Nanobody mutations against a YopX domain protein

The target is a bacterial YopX protein domain-containing protein, and the sequence used may be just one domain of it.

Target sequence: MGKKWPTNENIHIGGIFKETFRDECGSSCAFYQVVGKRAKTLVELRPIRGEDFVDETCNLGLGQVLVRPLPGQFFEDAEIITVGVCTPSAIDGRNWLHGRGEDSWRCFSEMRDGEIAHLSGYDGFYAIDKLKKEGKLPS

Starting nanobody: QVQLQESGGGLVQPGGSLRLSCAASGTSSYLLAMGWYRQAPGKERELVASIRGHTNTNYAESVEGRFTISRDNVKNTLYLQMNSLKPEDTAMYYCRDFITGSWGQGTQVTVSS

Modelled complex:
């Protein structure tokens, strides 16, 4: 059988995707919202803001911080990013998207309703300092 | 919104050094994937160096070993250290935030005797 490309049929306008950046120093992510679809195989994303927070599950000594996407809170002049659709995850059916051309290294993972991402390591420590400066954590 | 402002360009002799800066405003949590591009007169803009996360860097072959990309999360600033400059490095240099697609307005580097 010849290979066929996955379609954007199951990708919903308003859907939320994340891009994760992990290395030996820490882990962080950026969030995107689907704002359009093109042809049968392409999706248009715009980056959206996220909100760092902590709760009782966070080990602050390990830089663990929670982050939630903020739907509708777009960066005003950000470019729309056109991405391709991947075959959904065989493990859990999760959709994911991939960058194109020089951005082909970029990968975007679907977030489910109410799903929370996390920071760790250096990225978490940085977020903790910001939360303290904002009065959201004791100094 | 994210705004980017380059500085540090100038006129330098071959073999000299410059450090470019790109000050970002808006939010530091969205500077996770950044790059430097350059454009010489009559040529297309080309990627010179990129950084993802804290340590994942990549360089164009023409600048490998001479240029170093880095960033300072406290100052929310991206840097490009350019050593052993050559006349062919002459170009307008731009920083870019890959997450938002934002561009700076550029800073001129001229390498000339």

The site spans strands bearing F21, D23, S28, A30 and D52, loops bearing C25, R49, F75 and W105, and a helix bearing Y122 and D123. Both chains are numbered sequentially, without an antibody numbering scheme.

All structures and binding outcomes here come from modelling, not from experiment. Each variant is made from, and compared with, the best design so far, called the template. Mutations are always in the nanobody, and target residues are labelled as such.

1. The first variant is R52→Y + G53→E + T100→R. In CDR2, R52 rests against target W105 and G53 grazes target F21 and D23. In CDR3, T100 contacts target F75 and A78 and forms a backbone hydrogen bond with target E79. Predicted binding is much weaker, and no reliable pose emerges. A glutamate beside target D23 could be repelled, but the three mutations cannot be separated.

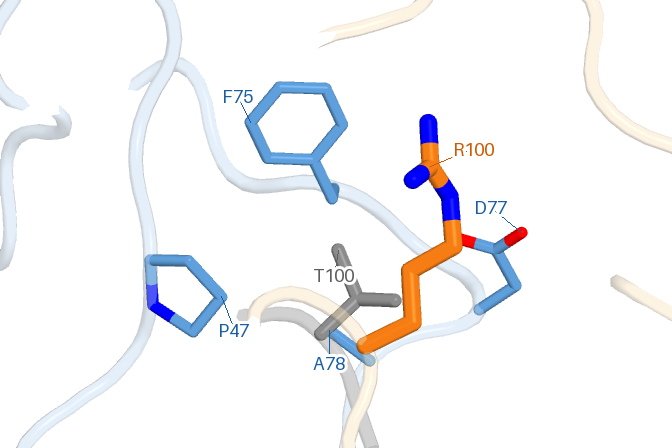
T100→R near target P47, F75, D77 and A78, with the old side chain gray, the new one orange and target residues blue. In every panel, a dashed line is a polar contact in that particular model; the text goes by what most predictions agree on, which may be fewer bonds.

2. G53→R changes only the glycine that skims target F21 and D23. It is predicted to destabilize the complex greatly, leaving the nanobody without a dependable placement. Since both charges fare badly here, the likelier issue is limited space or a backbone shape that needs glycine.

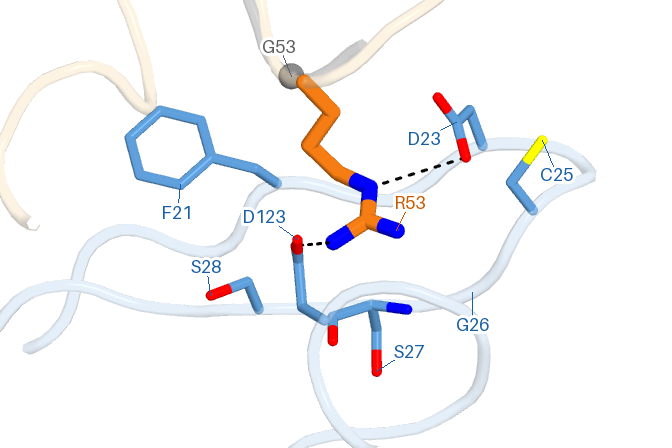
G53→R among target F21, D23, C25 and S28.

3. Y30→R replaces a CDR1 tyrosine that contacts target F75 and hydrogen-bonds to the backbone of target G50. The mutation is expected to enhance affinity, and this variant becomes the template. Arginine forms a salt bridge with target D52 and hydrogen bonds with target S28 and the C29 backbone. Its long, positive side chain appears to use an acidic partner that tyrosine leaves unpaired.

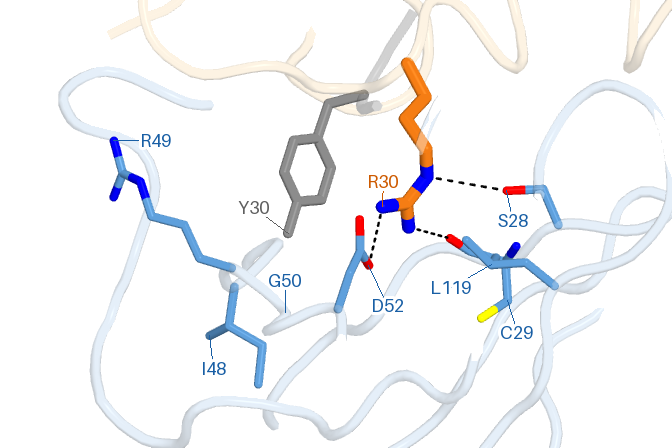
Y30→R with target S28, C29, G50 and D52.

4. S28→I enlarges a CDR1 serine that only brushes target F75. Predicted binding is essentially unchanged, so the template stays. Isoleucine lies against target R49 and F75, but extra contact at this apparently peripheral spot seems to be worth little.

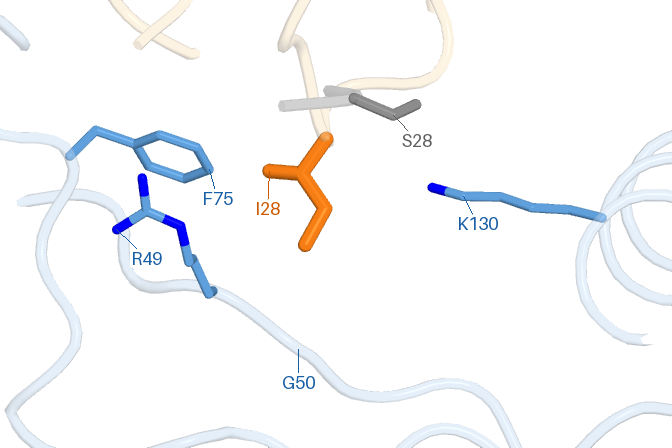
S28→I beside target R49 and F75.

5. Next comes L32→I + T55→I + I99→A. L32 in CDR1 sits against target F21, S28 and C29; T55 in CDR2 hydrogen-bonds to target D23 and E24; I99 in CDR3 touches target F21, A30 and Y32. The predicted effect is negative. I32 no longer reaches target C29, I55 keeps only its backbone hydrogen bond, and A99 trades its packing for a backbone hydrogen bond to target Y32. Nanobody H54 also leaves target Y122. Thinner hydrophobic packing and the missing threonine hydroxyl may both contribute.

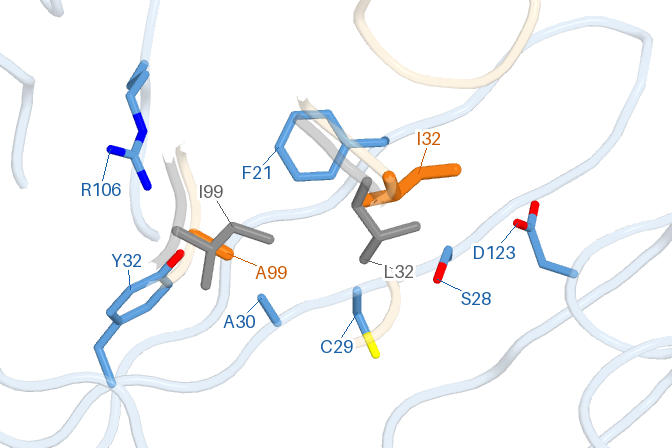
I99→A and L32→I with target F21, S28, C29, A30 and Y32.

6. R52→K + H54→N + F98→Y spans CDR2 and CDR3. R52 and F98 both contact target W105, and the F98 backbone bonds to target R106. H54 touches target C25 and Y122 and hydrogen-bonds to target D123 and, through its backbone, D23. The combination is predicted to boost binding and becomes the template. K52 now reaches target F21 as well as W105, N54 adds a side-chain hydrogen bond to target D23, and Y98 keeps the phenylalanine's contacts. A salt bridge between nanobody R71 and target D123 is lost. A closer CDR2 fit is plausible, though no single mutation can be credited.

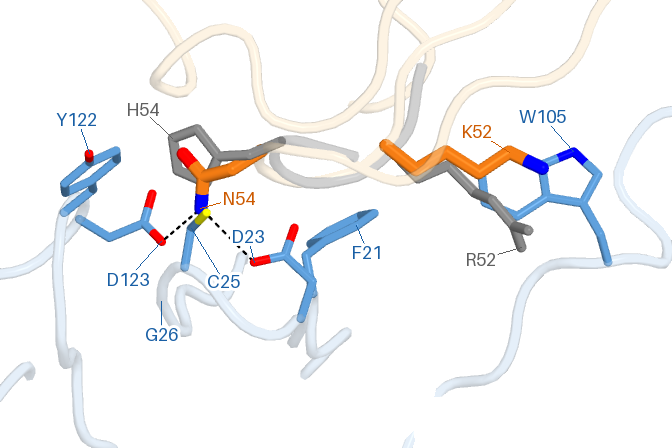
H54→N and R52→K with target F21, D23, W105 and D123.

7. In S28→E + N54→R + T55→L, the outgoing serine lightly touches target F75, while N54 and T55 hydrogen-bond to target D23, and to D123 and E24 respectively. These changes are expected to reduce affinity. E28 gains a salt bridge with target R49, but R54 and L55 keep only their backbone hydrogen bonds to target D23. Short polar side chains seem to suit this acidic patch better, even compared with a positive arginine.

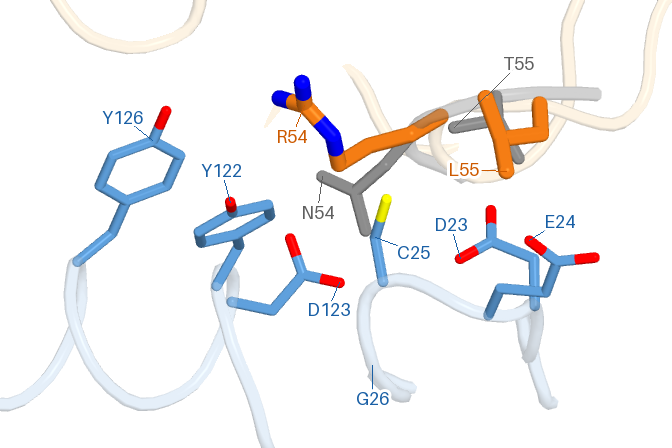
N54→R and T55→L near target D23, E24, C25 and D123.

8. Y98→F + I99→R + T100→R rewrites much of CDR3, where Y98 meets target W105 and R106, I99 meets target F21 and A30, and T100 meets target F75, A78 and E79. Predicted binding is weaker. The nanobody adopts a different pose, with F98 against target D23, E24 and C25, R99 against target W105, and R100 lacking a consistent partner. Phenylalanine held the original pose in earlier templates, so the arginines are the likelier cause.

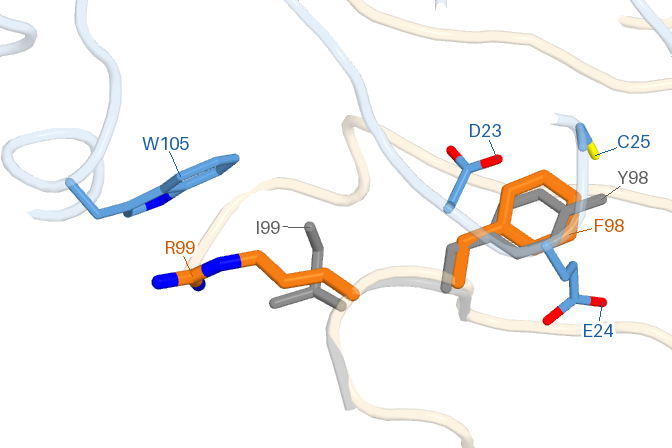
Y98→F and I99→R with target D23, E24, C25 and W105, the two designs superimposed.

9. T27→D puts a negative charge on a CDR1 residue that leans on target R49. The predicted effect is neutral, and the mutation is not kept. Aspartate forms a salt bridge with target R49 and also touches target F75. If the pair is exposed, it may gain little over each charge's interactions with water.

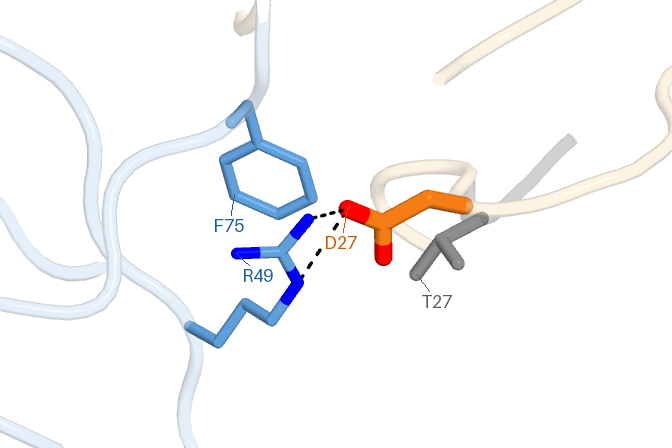
T27→D next to target R49 and F75.

10. L32→N + G53→S + R96→K alters the leucine against target F21, S28 and C29, the glycine near target F21 and D23, and a CDR3 arginine salt-bridged to target E102 and D103. Together they are predicted to diminish binding sharply, and the model cannot settle on a pose. A polar residue in place of leucine, crowding at position 53 or lysine's shorter reach could each be responsible.

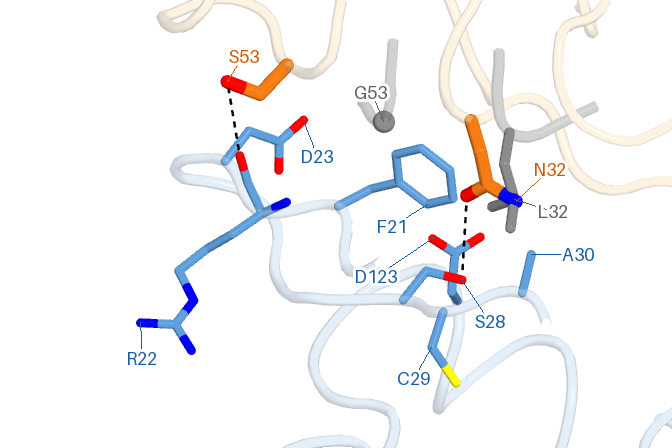
L32→N and G53→S near target F21, D23, S28 and C29.

11. L32→W places a large aromatic side chain where leucine meets target F21, S28 and C29. The predicted effect is strongly negative, with no trustworthy arrangement of the complex. Tryptophan is hydrophobic too, so its size or shape is the probable obstacle.

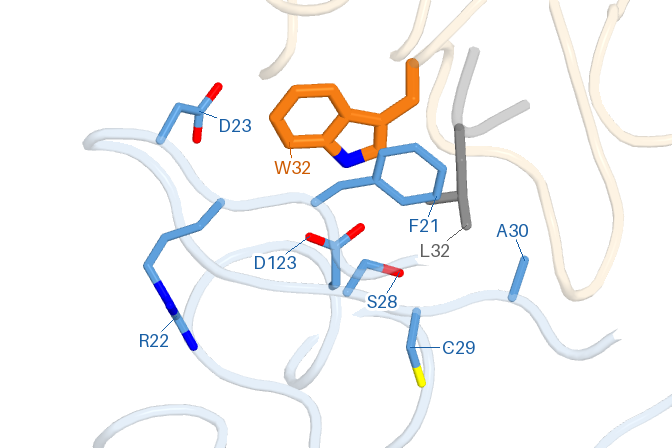
L32→W among target F21, S28, C29 and A30.

12. N54→I removes the amide that hydrogen-bonds to target D23 and D123. This is predicted to destabilize the complex. Isoleucine touches target C25 and Y122 but makes no hydrogen bonds, even through its backbone. In the nanobody framework, R71 and N73 pick up polar contacts with target D123, while Q1 leaves target E76. Those gains apparently cannot replace a short polar group between the two aspartates.

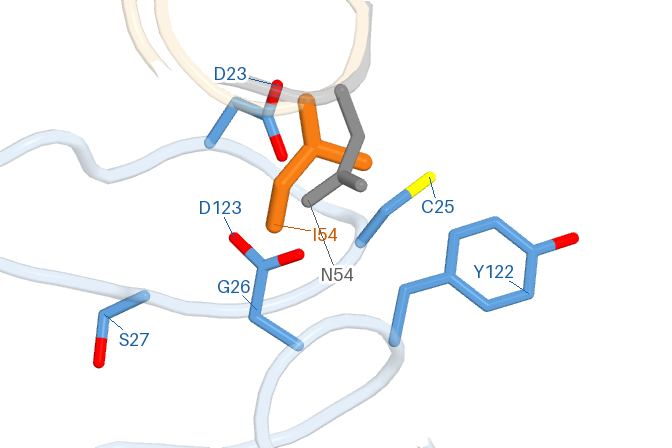
N54→I with target D23, C25, Y122 and D123.

13. R30→S shortens the residue that forms the salt bridge with target D52. Affinity is expected to fall steeply, and no convincing pose is found. Serine lacks both the charge and the reach of arginine. Tyrosine supported a pose here in the starting design, so side-chain bulk may matter as well as charge.

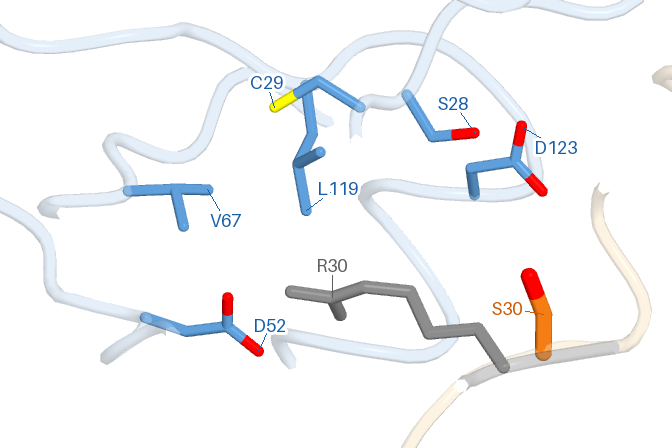
R30→S near target S28, C29 and D52.

14. A33→Q + Y98→H + I99→K changes A33 in CDR1, which touches target F21, along with Y98 against target W105 and I99 against target F21 and A30. Predicted binding is far weaker. In a rearranged pose, Q33 touches target F21 and hydrogen-bonds to target D23, H98 moves to target D23, and K99 has no lasting contact. As in variant 8, a charge at position 99 accompanies a changed pose, suggesting that this spot prefers a hydrophobic residue, though neither variant isolates it.

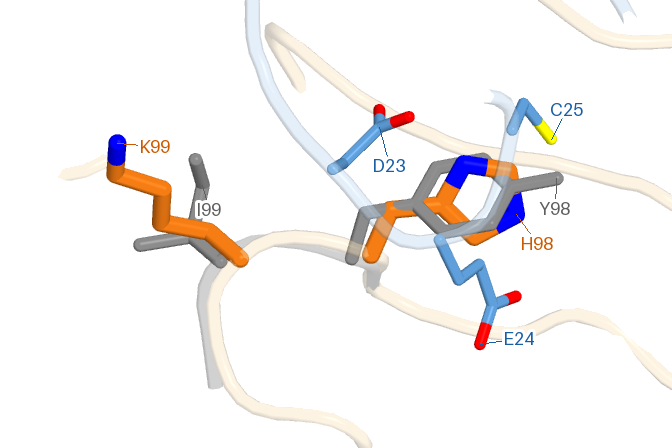
Y98→H and I99→K with target D23, E24 and C25, the two designs superimposed.

15. R30→Y + N54→H + Y98→F restores three starting residues, replacing partners of target D52 (R30), D23 and D123 (N54), and W105 (Y98). The reversal is predicted to diminish binding. Y30 only grazes target D52, H54 keeps the bond to target D123 but loses the side-chain bond to D23, and F98 makes the same contacts as tyrosine. In light of variant 3, the lost salt bridge probably explains at least part of this.

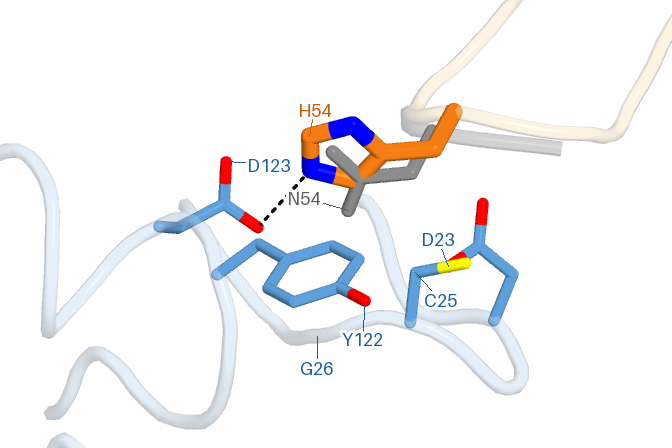
N54→H with target D23, C25, Y122 and D123.

16. L32→G strips away the side chain lying against target F21, S28 and C29. A large reduction in affinity is expected. Glycine makes only faint contact with target F21, nanobody K52 loses that same residue, and nanobody N54 loses a hydrogen bond to target D23. Leucine thus appears both to fill space and to hold CDR2 in position against the target.

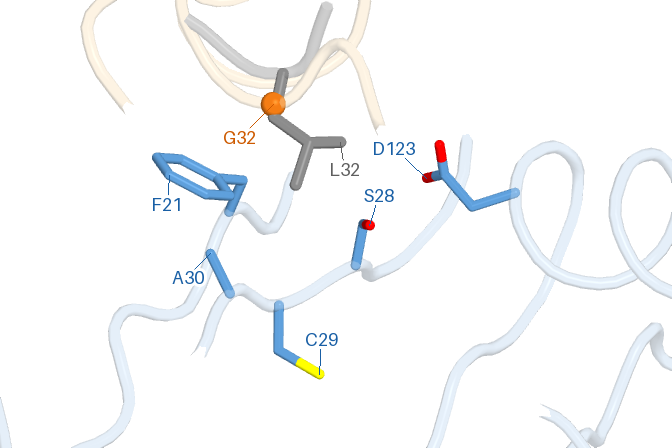
L32→G among target F21, S28, C29 and A30.

17. S28→R + L32→I + Y98→F changes the serine near target F75, the leucine against target F21, S28 and C29, and the tyrosine against target W105. The set is predicted to destabilize the complex severely, and its pose is left uncertain. I32 and F98 have each appeared in well-defined poses, which casts suspicion on R28, possibly repelled by target R49. A combined effect is also possible.

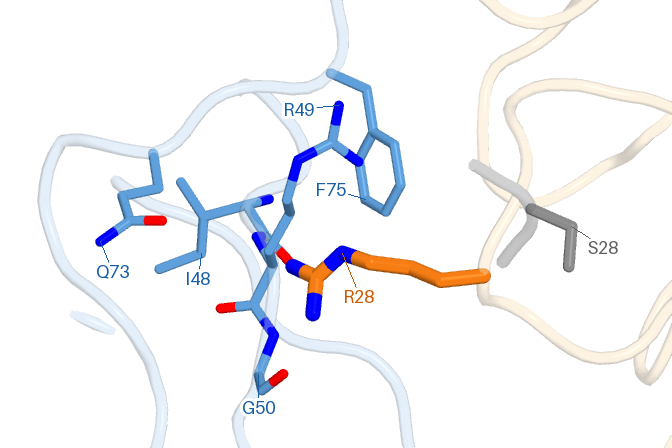
S28→R near target R49, G50 and F75, the two designs superimposed.

The best design overall is variant 6, carrying Y30→R + R52→K + H54→N + F98→Y. Its predicted binding is far stronger than that of the starting nanobody, although the modelled interface is only moderately confident.

Final nanobody: QVQLQESGGGLVQPGGSLRLSCAASGTSSRLLAMGWYRQAPGKERELVASIKGNTNTNYAESVEGRFTISRDNVKNTLYLQMNSLKPEDTAMYYCRDYITGSWGQGTQVTVSS

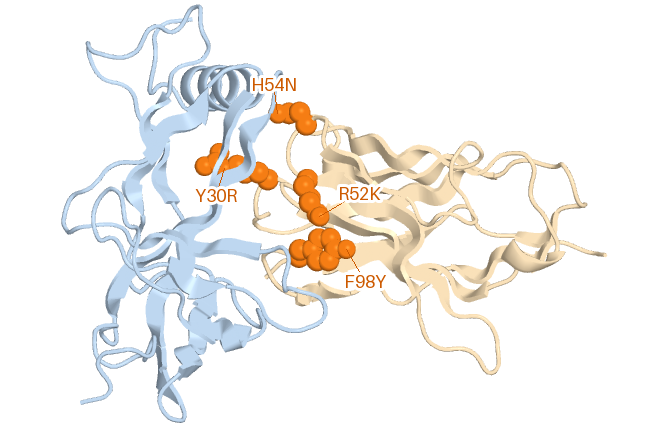
The final complex, with the target pale blue, the nanobody pale orange and side chains that differ from the start as orange spheres.

The predictions favor a snug hydrophobic center around target F21, supplied by nanobody L32, A33 and I99, with glycine kept at 53. Around it, they favor arginine at 30 for target D52, and short hydrogen-bonding residues, N54 and T55, for target D23, E24 and D123. Nanobody K52 and an aromatic residue at 98 cover target W105, R96 pairs with target E102 and D103, and T100 meets target F75, A78 and E79, although these positions are never varied alone. The clearest things to avoid are a much larger or smaller residue at 32, a bulky one at 53, serine at 30 and a hydrophobic one at 54. Positive charges at 28, 99 and 100 are also suspect, while added contacts from 27 or 28 to target R49 bring no predicted gain.